The surface this binder covers on the target, a truncated BolA protein from Alphaproteobacteria, runs along a helix bearing a leucine, two arginines and two histidines, then around a short helical turn and onto a strand. The binder is a helical minibinder of 93 residues.

Target sequence: MGLAEEIRSRLQEAFAPTRLEVRNDSARHAGHAGDDGTGESHWHVAIEAPAFADMSRLARHRAVHDALGPDIMGRIHALGLEIG

Starting binder: GALERLEAYYRRLLELKEEMERDPGSNALRAEAFRVFWAAFREFERVARENGVDLDRFDPEWSDWLDGVNAFGIDAYIEVVRRLTGIARRILQ

In silico complex, binder last:
Amino acid sequence: MGLAEEIRSRLQEAFAPTRLEVRNDSARHAGHAGDDGTGESHWHVAIEAPAFADMSRLARHRAVHDALGPDIMGRIHALGLEIG
Amino acid sequence: GALERLEAYYRRLLELKEEMERDPGSNALRAEAFRVFWAAFREFERVARENGVDLDRFDPEWSDWLDGVNAFGIDAYIEVVRRLTGIARRILQ
């Protein structure tokens, strides 16, 4: 199972989002600081879900990071988040 | 106390950054940085809760900054924990 599918699966399970886009941005960072050559180092997630409406901005970021967990977060170098 | 724990988490992140510079491909170091960061975050949330502080109201610029960050990683973790520790110090004074 690829990393994109793992990210998508965990976020779907945790939030049942109304919008979920998972984008691999690693090619935009090839040869720059933080590039480890894996092609899976830089990610962007856009997610919208009803549960976020009652959360502060910090709580939204925490909830997304918790859903992904340390094993996924240890495999990537950067994560851009749009949370709504 | 809470400030001492937050400062210890901050120092640990600085140590992890140095370790990552020596081993830039280490998933284990990145996973550890993630765990230290969220331990610090949870400690801050405890301070805020126990003192009735809503960070979005207490320091709105911080919340707007977080929404504007395009990447997280060891440098972002360090900066976030530094700011949270400063806010916790203001809460507890």

Every structure and every effect on binding here is a computational prediction, with nothing measured. Each variant makes one swap in the template, meaning the best binder so far.

## Variant 1: N27Y

N27, in the binder's second helix, only grazes target G74. Following N27Y, the complex is predicted to be about equally stable. The tyrosine rests against target R75, but that contact seems to add little, and the template keeps N27.

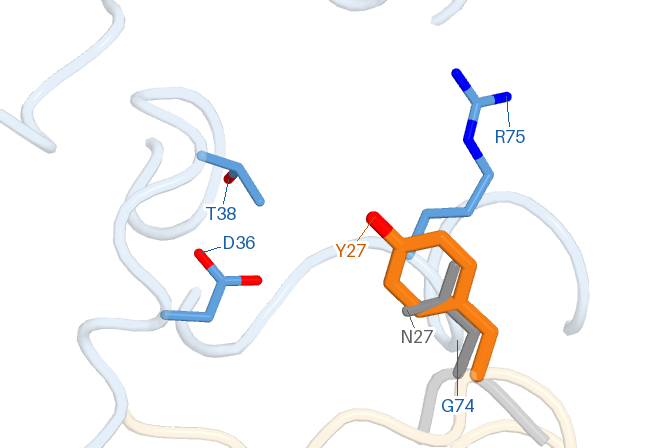
N27Y near target G74 and R75, with the old side chain in gray, the new one in orange and target residues in blue. These views use one predicted model apiece and draw its polar contacts as dashes; the text counts only contacts that most of the models share.

## Variant 2: E45R

E45, further along helix 2, forms a salt bridge with target R62. When you put E45R into the binder, predicted affinity falls. No reliable pose emerges, so the new contacts are unknown, but trading an attraction for two neighboring positive charges is a likely cause. E45 stays.

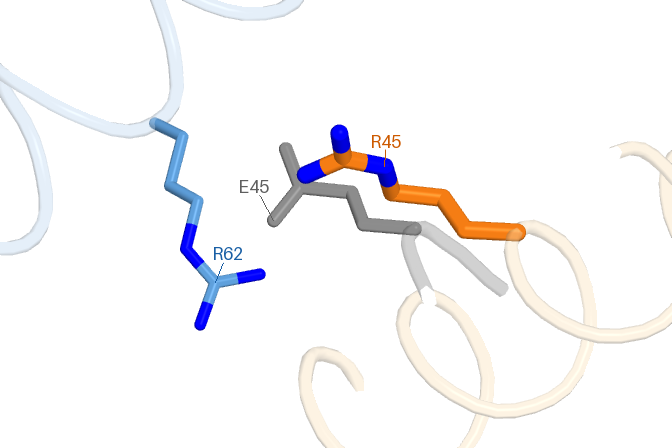
E45R beside target R62.

## Variant 3: F41I

F41 in helix 2 lies against target L58 and R62. With F41I in place, the target is predicted to be engaged far better than by the template. Isoleucine touches the same two residues, while binder R30 gains a hydrogen bond to the backbone of target I76, and binder A31 and R35 reach target P70. The smaller side chain probably lets the whole helix settle closer. F41I joins the template.

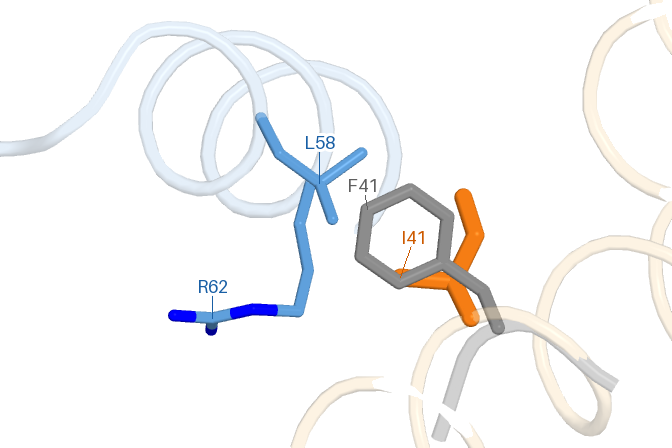
F41I with target L58 and R62.

## Variant 4: W62F

W62 in helix 3 also touches target L58. In the prediction, W62F pushes binding sharply upward. The phenylalanine itself has no lasting contact with the target, but binder L66 gives up target R57 and gains L58, binder D64 forms a salt bridge with R57, and binder F37 meets target H65. Removing bulk may let the surrounding residues seat better. W62F is carried forward too.

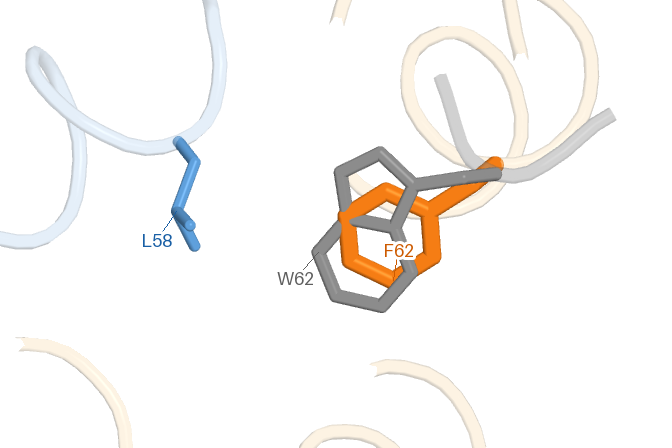
W62F next to target L58.

## Variant 5: L66Y

L66 in helix 3 nestles against target L58 and H61. The binder carrying L66Y is predicted to underperform the template by a wide margin. Tyrosine keeps both partners, but binder F37 leaves target H65 and binder D67 loses a hydrogen bond to H61. The larger, more polar ring may wedge the surfaces apart, and the template keeps its leucine.

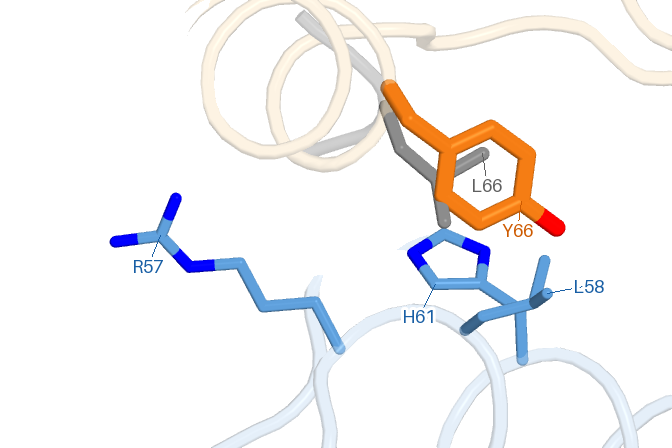
L66Y among target R57, L58 and H61.

## Variant 6: L84N

L84 reaches from helix 4 to target L58. Following L84N, the modelled complex is far less stable, and no trustworthy pose is available. A polar amide likely suits this greasy spot poorly and might also unsettle the binder's own fold. L84 stays.

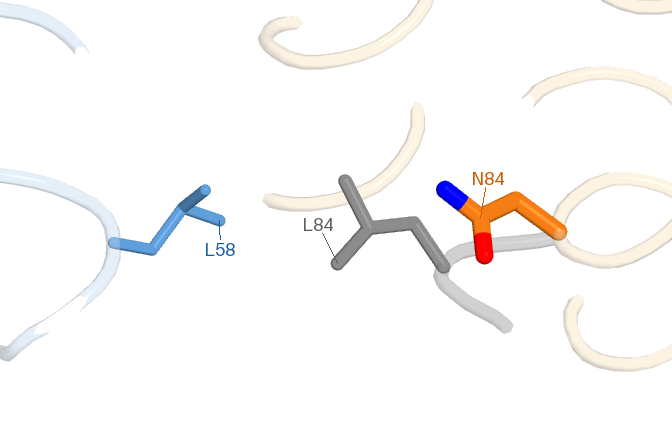
L84N near target L58.

## Variant 7: P24S

P24 sits in a binder loop, with no consistent target contact. When you put P24S into the binder, predicted affinity holds. Serine just brushes target H77, while binder D56 stops packing against target R57 and binder D67 loses its bond to target H61. Those losses appear affordable, and the template is unchanged.

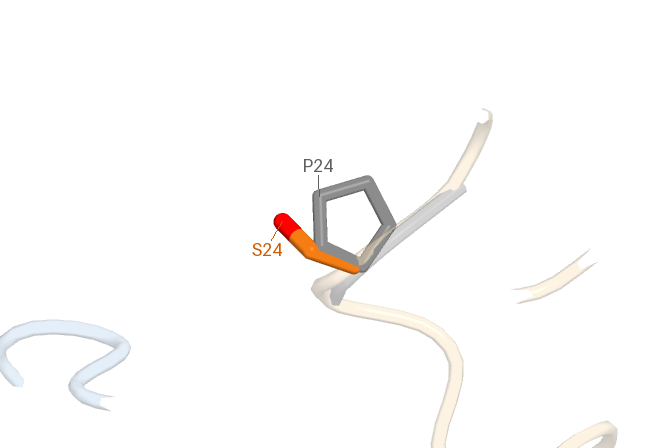
P24S, with no target residue close enough to draw.

## Variant 8: F72S

Binder loop residue F72 sets its ring against target H61, H65 and L81, and its backbone hydrogen-bonds to that of target L79. With F72S in place, the target is engaged less well in the prediction. Serine only skims target H77, A78 and L79, the backbone bond is gone, and binder F37 and D67 lose their histidine contacts. The ring probably holds this loop against the strand. F72 stays.

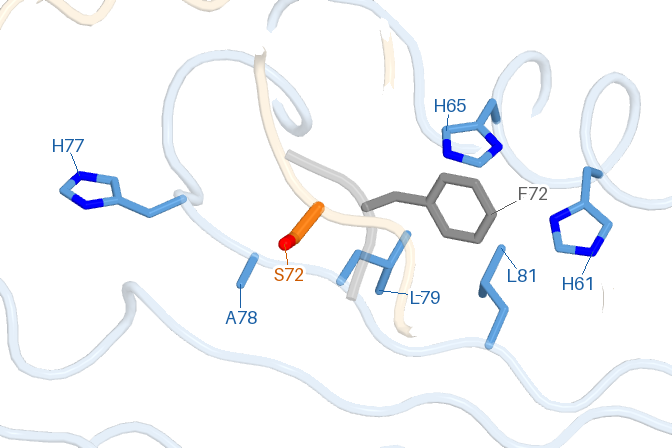
F72S with target H61, H65, H77, A78, L79 and L81.

## Variant 9: R30Q

R30 in helix 2 hydrogen-bonds to target H77 and to the backbone of target G74 and I76. Basically, R30Q pushes predicted binding nowhere. Glutamine bonds to the target backbone at M73 and I76 and still touches H77, though a few contacts elsewhere drop away. Hydrogen bonding seems to matter more than charge here. The template keeps R30.

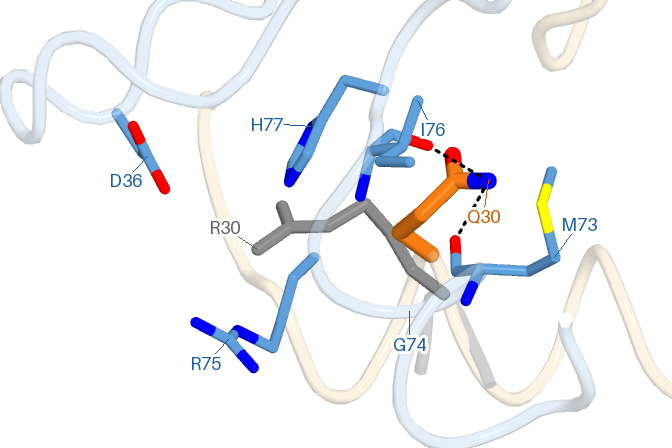
R30Q beside target M73, G74, I76 and H77.

## Variant 10: F72L

This swap replaces the binder's F72 ring, which contacts target H61, H65 and L81, with leucine. The F72L binder falls far short of the template in predicted binding. Leucine lies instead against target M73 and the stretch from I76 to L79, without the backbone bond to L79. The pose shifts, with binder W38 replacing F37 against target H65. Hydrophobicity alone apparently cannot stand in for the ring, which stays, though the contacts don't explain why leucine fares worse than serine.

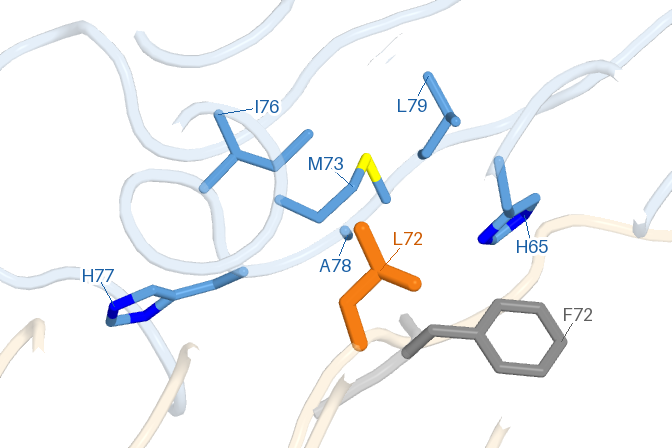
F72L, with the old binder laid onto the new pose, near target H65, M73 and I76 to L79.

## Variant 11: F34Y

F34 in helix 2 covers target H65, G69, P70 and M73. Following F34Y, the computed complex is less stable. Tyrosine keeps all those contacts and even adds a hydrogen bond to the H65 backbone, so the contacts don't explain the drop. Burying the hydroxyl may cost more than the bond repays. F34 stays.

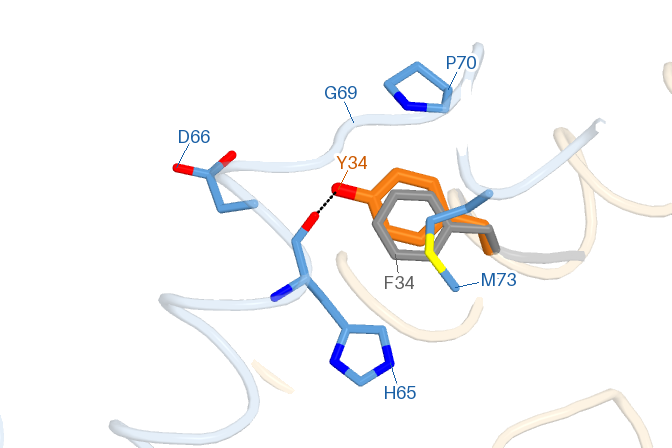
F34Y against target H65, G69, P70 and M73.

## Variant 12: W38V

W38, one turn along helix 2, leans on target R62 and D66. When you put W38V into the binder, predicted affinity rises. Valine makes only glancing contact with target R62, H65 and D66. Binder R42 now forms a salt bridge with D66, although binder E45 loses its packing against R62. Removing the bulky indole plausibly makes room for the new charge pair. W38V enters the template.

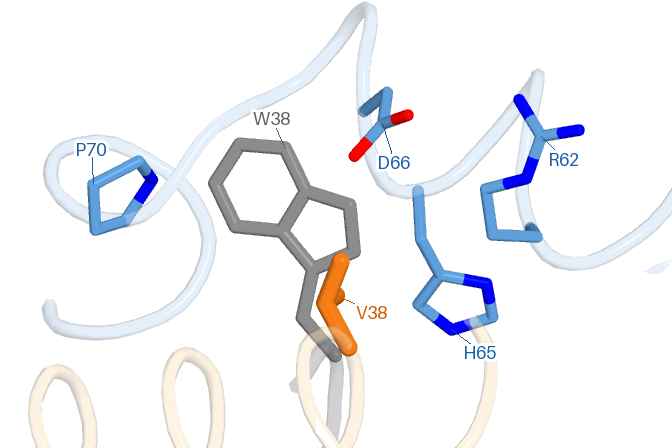
W38V with target R62, H65, D66 and P70.

## Variant 13: F44L

F44 in helix 2 is another neighbor of target L58. With F44L in place, the target is expected to be engaged about as well as by the template. Leucine hardly reaches L58, suggesting that close contact from this position is dispensable. The swap is not carried forward.

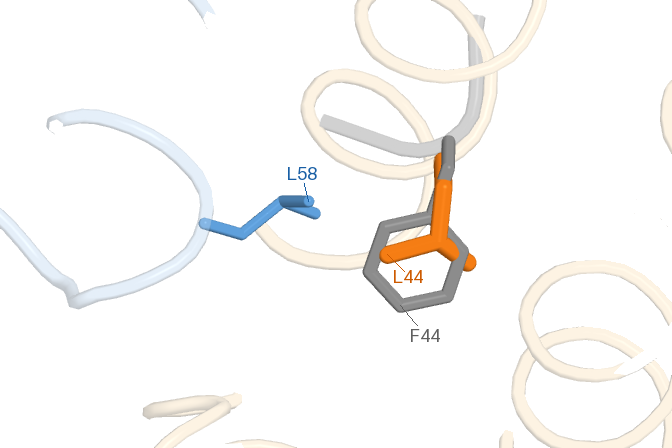
F44L beside target L58.

## Variant 14: F34N

Here the binder's F34 ring, lying over target H65, G69, P70 and M73, gives way to a small amide. F34N leaves predicted binding about where it was. Asparagine hydrogen-bonds to H65 and touches M73, perhaps making up for the lost packing. The template keeps F34.

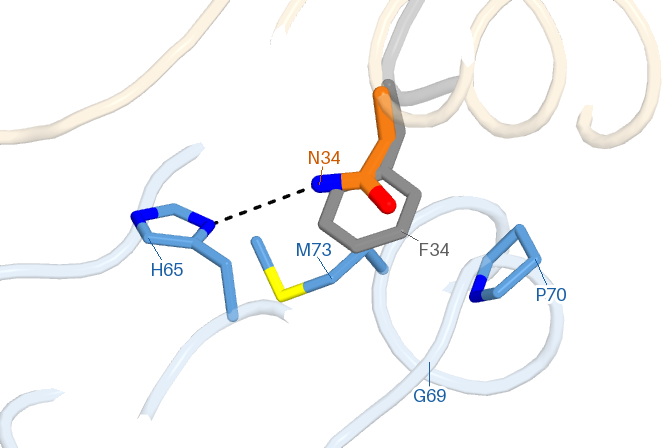
F34N near target H65, G69, P70 and M73.

## Variant 15: I41L

The template's I41 sits against target L58 and R62. The binder carrying I41L roughly matches the template in predicted binding. Leucine keeps both contacts, and binder E45 picks up packing against target A59 and R62. Either aliphatic shape seems to fit where phenylalanine was probably too bulky. I41 stays.

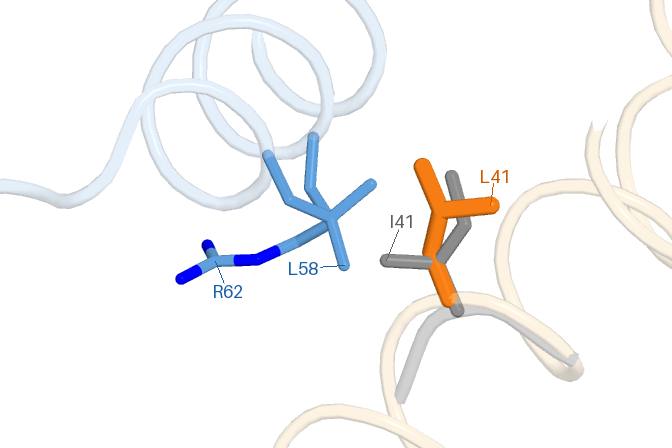
I41L with target L58 and R62.

## Variant 16: F34L

Binder F34, still spanning target H65, G69, P70 and M73, now becomes leucine. Following F34L, the modelled complex is about as stable as before. Leucine reaches the same residues, so this patch apparently has no need for an aromatic ring. The template is unchanged.

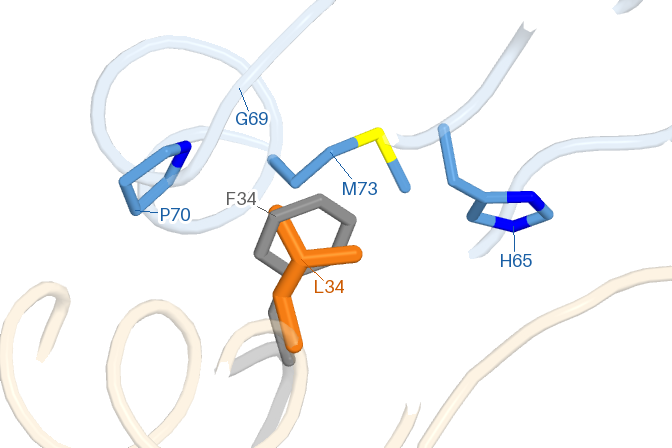
F34L facing target H65, G69, P70 and M73.

## Variant 17: V38L

The template's V38 lightly touches target R62, H65 and D66. When you put V38L into the binder, computed affinity holds. Leucine makes firmer contact with H65 and D66 to no clear benefit, which fits the idea that shedding tryptophan's bulk is what counts. V38 stays.

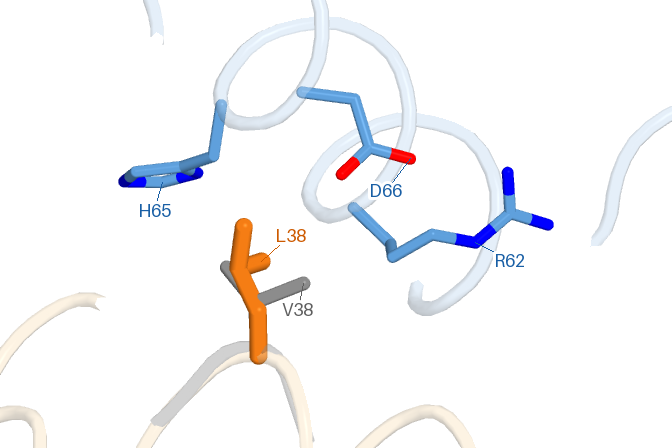
V38L beside target R62, H65 and D66.

## Variant 18: A71N

Binder loop residue A71 skims the target strand at A78, L79 and G80. With A71N in place, predicted engagement is on a par with the template's. Asparagine meets the same residues just as lightly and seems to find no hydrogen-bond partner there, though binder F72 adds packing against L79. The template keeps A71.

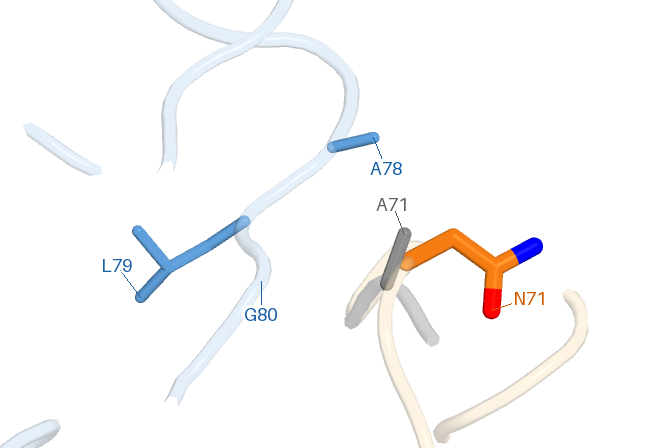
A71N along target A78, L79 and G80.

## Variant 19: S63D

S63 in helix 3 rests against target R57. In the prediction, S63D pushes binding downward. Aspartate does form a salt bridge with R57, but the interface rearranges. Despite some new contacts, binder D56 and R30 lose their bonds to the target backbone at R57 and I76, respectively, and binder L55 leaves target L58. Binder D64 and D67 already pair with R57, so another acid may overcrowd the site with negative charge. S63 stays.

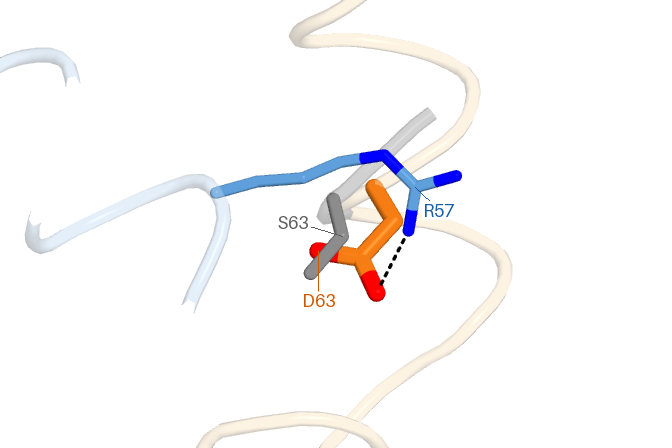
S63D next to target R57.

## What this target wants

The best design overall is variant 12, which combines F41I, W62F and W38V. It is predicted to bind far better than the start, with a confidently modelled interface.

Final binder: GALERLEAYYRRLLELKEEMERDPGSNALRAEAFRVFVAAIREFERVARENGVDLDRFDPEFSDWLDGVNAFGIDAYIEVVRRLTGIARRILQ

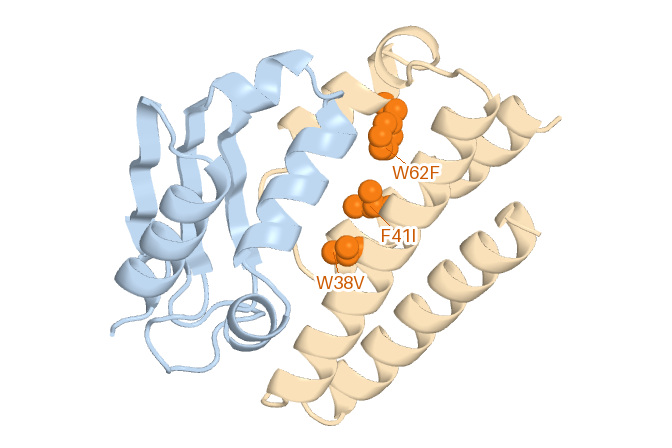
The final complex, with the target in pale blue, the binder in pale orange and the swapped side chains V38, I41 and F62 as orange spheres.

The predictions favor a hydrophobic cluster around target L58, built from binder I41, F44, L55, L66 and L84. Moderate size works best: isoleucine or leucine at 41, leucine at 66 and 84, and, nearby, phenylalanine at 62 and valine or leucine at 38. At the target strand, they favor binder F72, with its ring against target H61, H65 and L81 and its backbone bonded to target L79.

Around this core, the favored design has complementary charges: binder E45 for target R62, binder D64 and D67 for target R57, and binder R42 for target D66. Binder position 30 can reach the target backbone with arginine or glutamine, and position 34 accepts phenylalanine, leucine or asparagine.

In the binder, the predictions argue against tryptophan at 38 or 62, phenylalanine at 41, tyrosine at 34 or 66, asparagine at 84, arginine at 45, an extra acid at 63, and losing the ring at 72. Each predicted gain comes from a smaller hydrophobic side chain that appears to let other residues meet the target.